# Minibinder variants against an EthD domain protein

The target is an EthD domain-containing protein from Pseudomonadota, possibly one domain of a longer chain. The site spans several strands, nearby helices and loops, and the N-terminal segment.

Target sequence: MEFSDRQLADMADQPDAVIVYVTYRGTVGTRFDKNYYVERHLPLVMRSWARYGLEGVAAFFPGAMQNGTIAICECRFRDEAAIAAAFASPEAGPVMADLERFTDVTPRRVLGIAL

Starting binder, 64 residues: MRIETLKVSDELFVAVAYLDDGSELSVSLRIRADSAKDRRRSARYYFRRLVRAILFHVREYRNQ

Computed backbone of the complex, before any changes:
């Protein structure tokens, strides 16, 4: 399916100030177990933060050999207060501790993206 | 720019952005194999998610 610039602008006009993008930077040689991330880590994230207002997560993997970003998680929260509650929660510890199971990278968070 | 999306399989969707400078960027989305709910969602649902993600990726690429 192909989208024009006008169609893309229409889709990007959705209010999504409650999206947090969690990004992982690296190279083709960086350890990142995509299967574990999708099948184990993201379900842990949902179980850990749904009670604080996390509504959904999705993993996106940029094409190989592009510089910089090797994985992106779109985390959709009910509101900005939900973001703060989740990241300050006791459950954040186990979520961050699980990173070593799939990567050596410390992720970055990009808050409040309106497209 | 132009964005194309496609369903590669029941578990894999891809978006490609063709930028005005000739660059091509892509992202892929993998659906959980064991989630019946996710597998029942329409292709259009995933295409919307892919468009949002590729636009974020393009923005990050341009800011490097």
């Amino acid at each position: 399916m192909e989208f024009s610039d006008r169609q893309l602008a229409d889709m990007a006009d959705q209010p999504d100030a409650v999206i947090v993008y969690v990004t992982y930077r690296g190279t083709v040689g960086t350890r990142f177990d995509k299967n574990y991330y999708v099948e184990r880590h993201l379900p842990l994230v949902m179980r850990s933060w749904a009670r604080y207002g996390l509504e959904g997560v999705a993993a996106f993997f940029p094409g190989a050999m592009q510089n910089g970003t090797i994985a992106i998680c779109e985390c959709r929260f009910r509101d900005e207060a939900a973001i703060a509650a989740a990241f300050a929660s006791p459950e954040a510890g186990p979520v961050m501790a699980d990173l070593e199971r799939f990567t050596d990278v410390t992720p970055r968070r990009v808050l409040g993206i309106a497209l | 720019m132009r964005i194309e999306t496609l369903k590669v399989s029941d578990e894999l969707f891809v978006a490609v952005a063709y930028l005005d400078d000739g660059s091509e960027l892509s992202v892929s989305l993998r659906i959980r194999a064991d989630s019946a709910k996710d597998r029942r969602r329409s292709a259009r649902y995933y295409f919307r998610r892919l468009v949002r993600a590729i636009l974020f990726h393009v923005r990050e690429y341009r800011n490097q």

The binder's first strand pairs with target Met1 and Phe3, and its third with target Phe61 and Gly63. Its helix lies across target Tyr21, Phe60 and Ile72. All structures and binding changes here are computed, and none is an experimental result. Each variant is compared with the parent, the best design so far. Residues belong to the binder unless marked as the target's.

1. Glutamate 60 to tryptophan sends computed binding sharply down. This helix glutamate forms a salt bridge with target Arg108, which a bulky, neutral ring cannot replace. The variant has no reliable pose, and the parent stays.

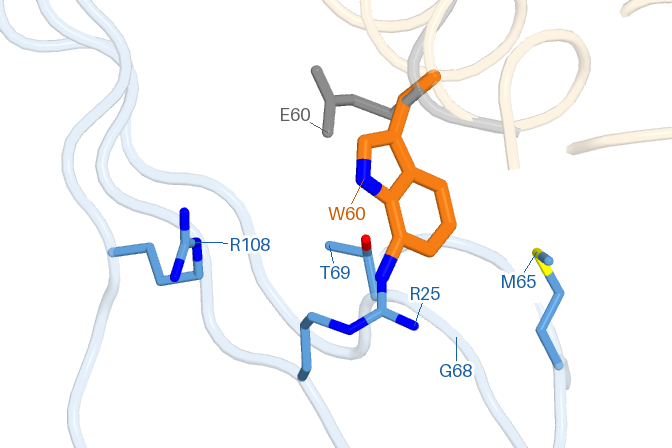
Glutamate 60 (gray) to tryptophan (orange), with target Arg25, Thr69 and Arg108 in blue. Each close-up shows one of several predicted models, with close polar atoms joined by dashes; the text goes by what most predictions agree on, which may be fewer bonds.

2. With arginine 52 to asparagine, computed binding goes up. This helix position trades a hydrogen bond to target Gln14 and a salt bridge with target Asp16 for a backbone hydrogen bond to target Tyr21. A shorter side chain may let the helix sit closer. The variant becomes the parent.

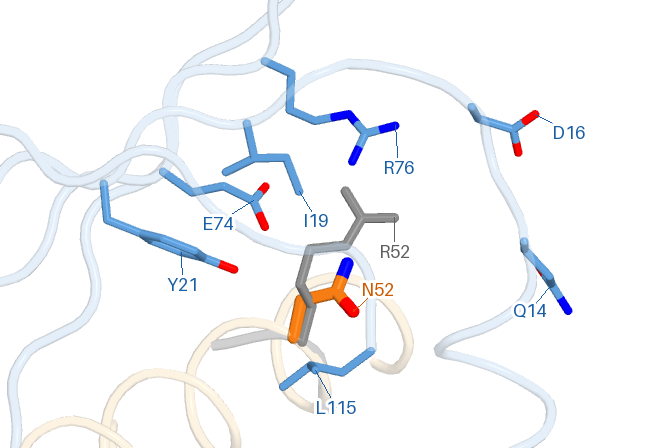
Arginine 52 to asparagine, near target Gln14, Asp16 and Tyr21.

3. Isoleucine 3 to tryptophan, serine 28 to valine and arginine 48 to glutamate together take computed binding far down. Position 3 loses its pairing with target Phe3 and packing against target Leu8. Val28 keeps only the backbone bond to target Phe61, and position 48 releases target Gln14. Any of these losses could contribute.

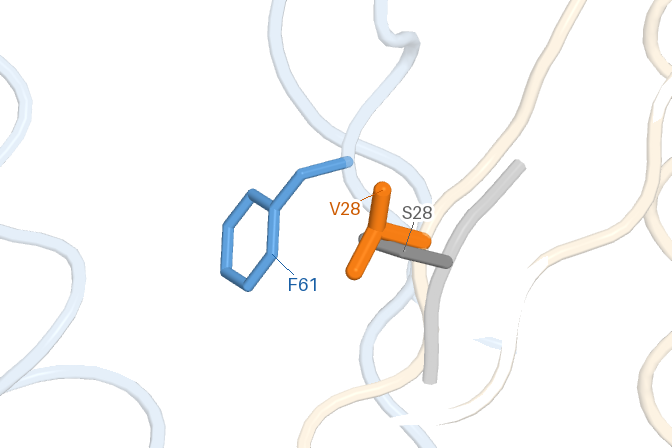
Serine 28 to valine, beside target Phe61.

4. For methionine 1 to valine, isoleucine 3 to arginine and arginine 48 to leucine, computed binding drops steeply. The original residues touch target Asp5, Leu8 and Gln14, respectively. A charge beside target Leu8 may be unfavorable, but the variant cannot be placed reliably.

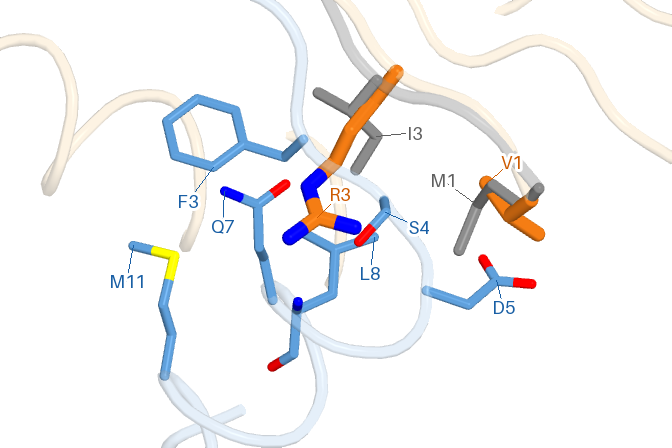
Methionine 1 to valine and isoleucine 3 to arginine, overlaid on the parent's pose near target Asp5 and Leu8.

5. Aspartate 34 to threonine, tyrosine 45 to tryptophan and asparagine 52 to proline bring computed binding up. Loop position 34 sheds a negative charge near target Glu39 and meets target Met46. Unlike the tyrosine, Trp45 in the helix hydrogen-bonds to target Asp16 and rests against target Arg76. Pro52 only grazes the target. The binder shifts, pairing Arg30 with target Ala59 and Asp38 with target Arg76. All three mutations carry forward, their separate effects unresolved.

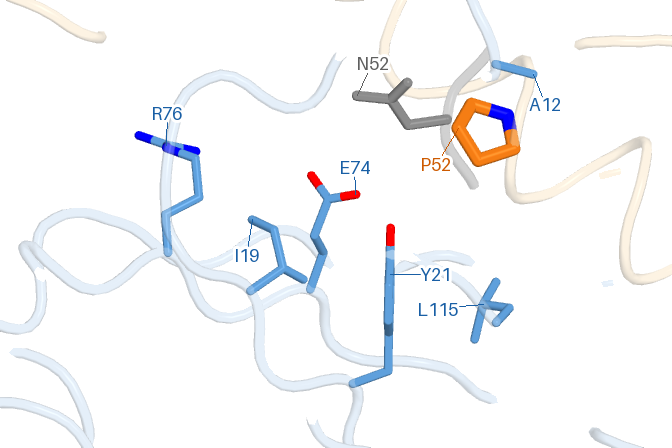
Asparagine 52 to proline, near target Ala12, Tyr21 and Leu115.

6. After arginine 30 to valine, phenylalanine 47 to glutamate and valine 51 to threonine, computed binding goes far down. Val30 keeps its packing but loses a hydrogen bond to target Asn35. The two helix positions let go of target Met1, Phe3, Leu8 and Met11, suggesting that polar residues suit this hydrophobic patch poorly.

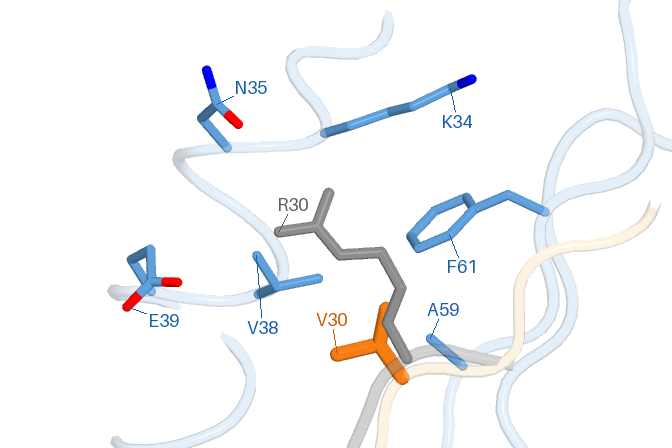
Arginine 30 to valine, near target Asn35, Val38 and Phe61.

7. Arginine 30 to asparagine with arginine 40 to asparagine leaves computed binding about level. Position 30 disengages, and loop position 40 has no stable contact either way. New hydrogen bonds from Ser26 and Ser28 to the target backbone may offset the loss. The parent stays.

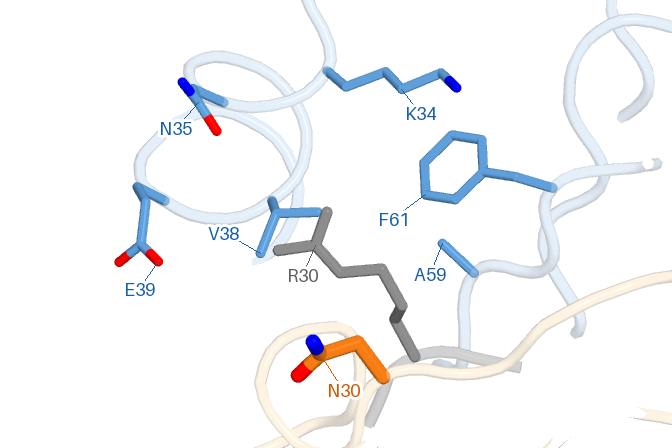
Arginine 30 to asparagine, near target Val38 and Ala59.

8. Serine 23 to threonine brings computed binding down heavily. Neither residue in this third-strand position holds the target, so direct contacts do not explain it. The binder shifts, and Arg30 loses target Val38 and Ala59.

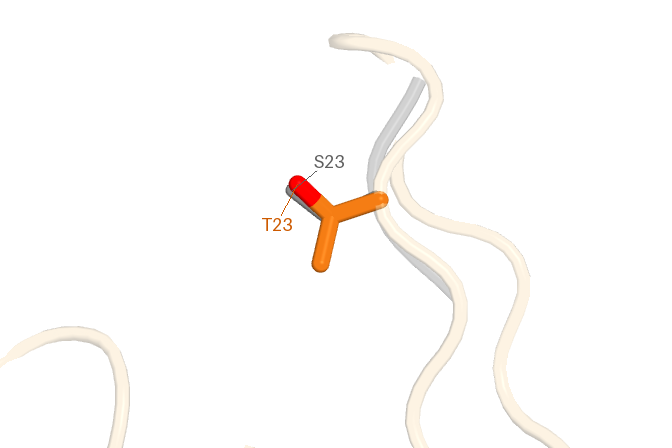
Serine 23 to threonine, with the parent overlaid on the variant's pose.

9. With phenylalanine 56 to leucine, glutamate 60 to arginine and tyrosine 61 to glycine, computed binding falls sharply. No dependable pose emerges. In the parent, Phe56 lies against target Ile72, Glu60 pairs with target Arg25, and Tyr61 brushes target Met65. Reduced packing, charge repulsion and a helix loosened by glycine are all plausible causes.

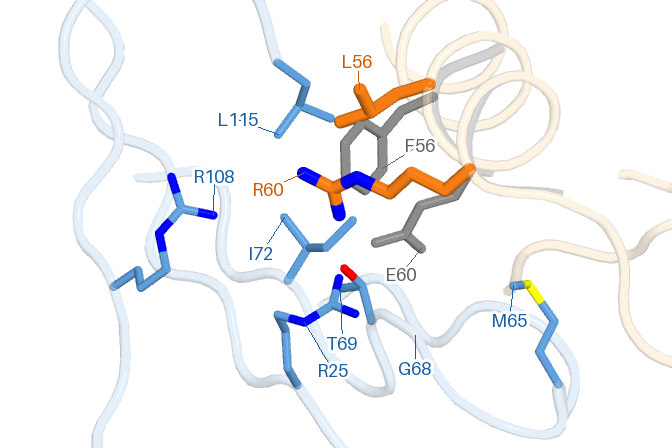
Phenylalanine 56 to leucine and glutamate 60 to arginine, overlaid on the parent's pose near target Arg25 and Ile72.

10. Arginine 30 to histidine drives computed binding far down. Histidine retains target Val38, Ala59 and Phe61 but loses the hydrogen bond to target Asn35. The binder also shifts and loses contacts with target Glu2 and Leu8, so the cost may be partly indirect.

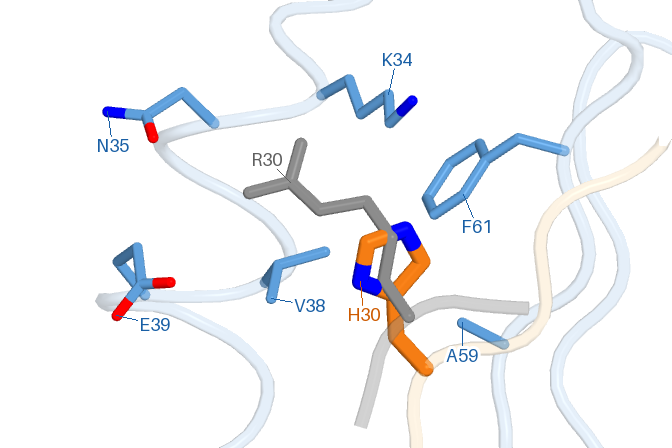
Arginine 30 to histidine, near target Asn35, Val38 and Phe61.

11. For phenylalanine 56 to isoleucine plus glutamate 60 to asparagine, computed binding goes down greatly. Ile56 still finds hydrophobic partners, and Asn60 hydrogen-bonds to target Thr23 and Thr69, but the salt bridge with target Arg25 disappears. The missing charge, the missing ring or both may matter.

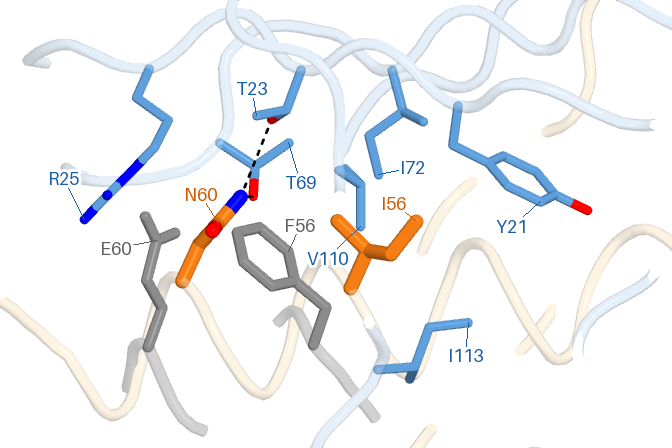
Phenylalanine 56 to isoleucine and glutamate 60 to asparagine, near target Arg25, Thr69 and Ile72.

12. Serine 28 to alanine lowers computed binding steeply. The backbone bond to target Phe61 survives, leaving no clear local explanation. Further along the strand, Leu29 loses target Ala58, and Arg30 loses target Val38 and Ala59.

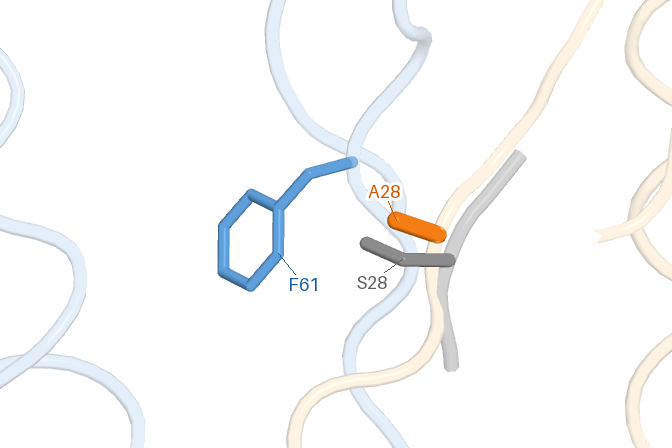
Serine 28 to alanine, beside target Phe61.

13. With tryptophan 45 to arginine, computed binding goes far down. Contacts with target Asp16 and Arg76 vanish, and the binder moves. A positive side chain probably suits target Arg76 less well than an aromatic ring does.

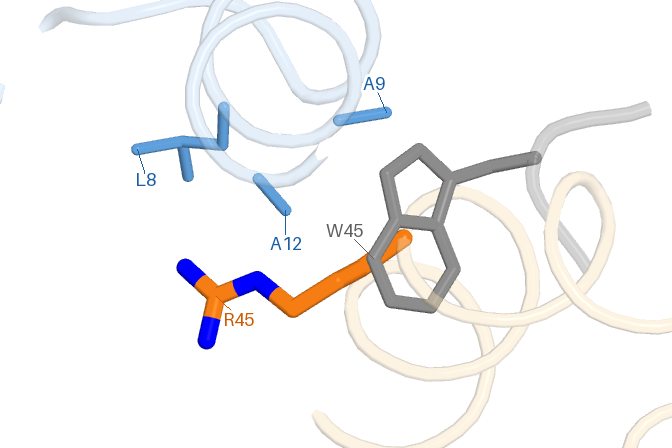
Tryptophan 45 to arginine, with the parent overlaid on the variant's pose near target Leu8, Ala9 and Ala12.

14. Glutamate 4 to arginine and glutamine 64 to tyrosine send computed binding sharply down. In the parent, Glu4 sits near the like-charged target Glu2, and terminal Gln64 contacts target Met65 and Asn67. The charge reversal looks favorable on paper, and without a trustworthy pose the drop is unexplained.

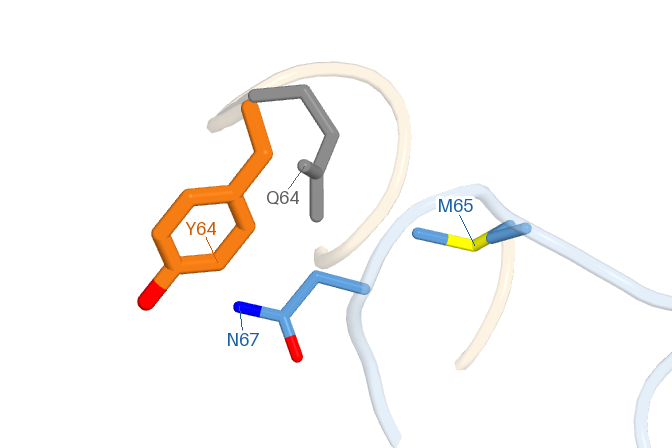
Glutamine 64 to tyrosine, overlaid on the parent's pose near target Met65 and Asn67.

15. After isoleucine 3 to tryptophan, arginine 32 to histidine and histidine 57 to valine, computed binding drops heavily. Trp3 again disengages, perhaps because of its bulk. Loop position 32 loses its salt bridge with target Glu39, while Val57 keeps target Pro62 but loses the hydrogen bond to target Gly63.

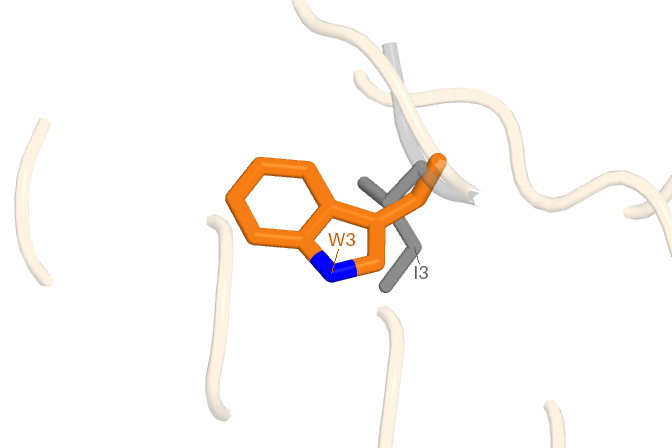
Isoleucine 3 to tryptophan, with the parent overlaid on the variant's pose.

16. Serine 23 to threonine with arginine 30 to asparagine moves computed binding up. Neither new residue holds the target, but the binder shifts: Ser26 and Ser28 gain hydrogen bonds to the backbone of target Gly63 and Phe61, and Ala33 meets target Val38. Variant 7 gains these too, so they cannot fully explain the rise. Since Thr23 alone is costly, its effect appears to depend on position 30. Both mutations carry forward.

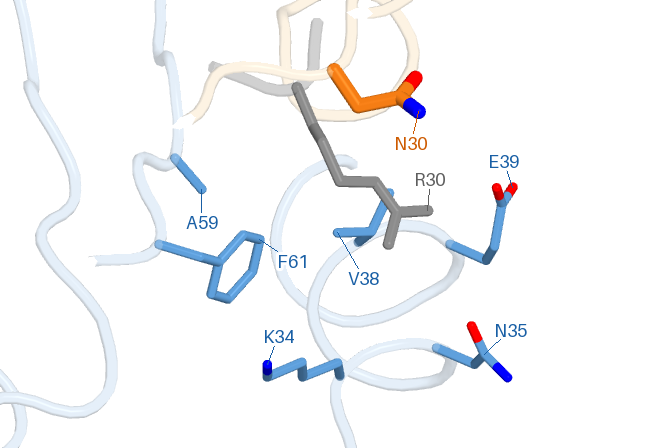
Arginine 30 to asparagine, near target Val38, Ala59 and Phe61.

17. With leucine 29 to phenylalanine, arginine 59 to tyrosine and glutamate 60 to proline, computed binding goes far down. The pose is uncertain. In the parent, Leu29 rests on target Phe60, Arg59 skims the surface, and Glu60 pairs with target Arg108. Proline removes that charge and may distort the helix.

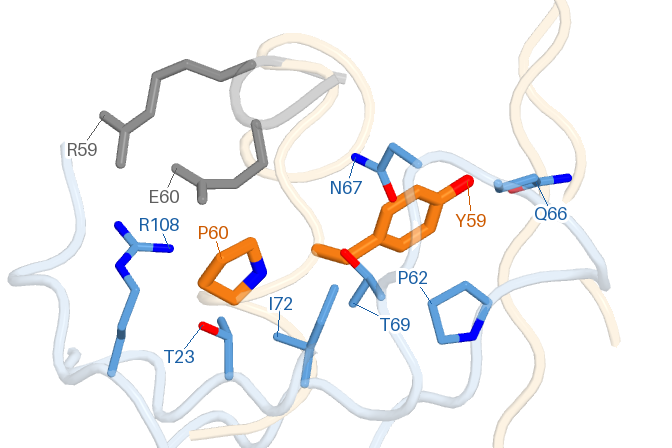
Arginine 59 to tyrosine and glutamate 60 to proline, overlaid on the parent's pose near target Thr69 and Arg108.

18. Isoleucine 3 to leucine, serine 28 to phenylalanine and leucine 29 to lysine take computed binding steeply down. No reliable pose results. The mutations reshape the side chain facing target Leu8, remove a hydroxyl bonded to target Phe61, and put a charge beside target Phe60, any of which could be costly.

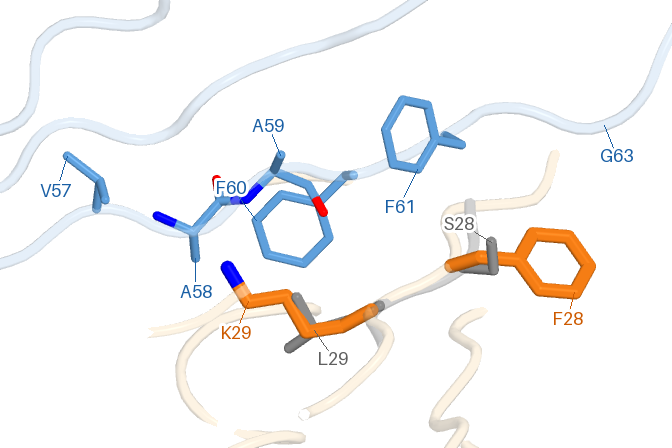
Serine 28 to phenylalanine and leucine 29 to lysine, overlaid on the parent's pose near target Phe60 and Phe61.

Variant 16 is the best overall, with a confidently modelled interface and computed binding far above the start. It differs from the start at Thr23, Asn30, Thr34, Trp45 and Pro52.

Final binder: MRIETLKVSDELFVAVAYLDDGTELSVSLNIRATSAKDRRRSARWYFRRLVPAILFHVREYRNQ

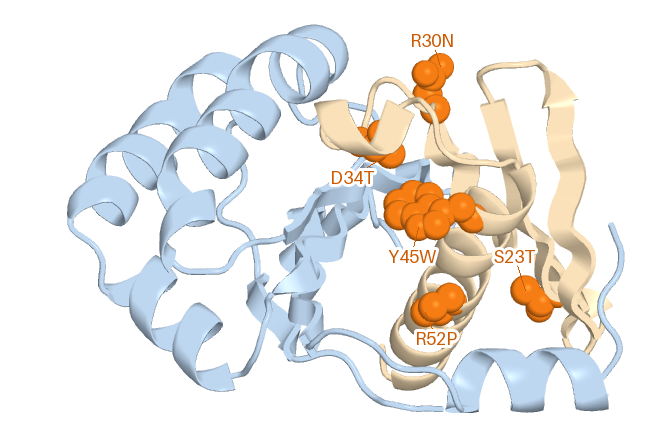
The final complex, with the target pale blue, the binder pale orange and side chains that differ from the start as orange spheres.

The predictions favor a binder that pairs backbones with the target's N-terminus and with target Phe61 and Gly63, where Ser28 and Ser26 add hydroxyl bonds. Hydrophobic side chains carry the packing: Ile3, Phe47 and Val51 on the N-terminal patch, Val27, Leu29, Leu50 and Ala53 on target Phe60, and Phe56 against target Tyr21 and Ile72.

They also favor glutamate at 60 near the target's arginines, tryptophan at 45 against target Arg76, and a compact residue at 52. A neutral residue at 34 has support only in combination, and Thr23 is favored only alongside Asn30. The predictions argue against removing the charge at 60 or the serine at 28, and against histidine at 30 or arginine at 45. Less directly, combined mutations caution against bulky residues at 3 and charged ones on the hydrophobic patches.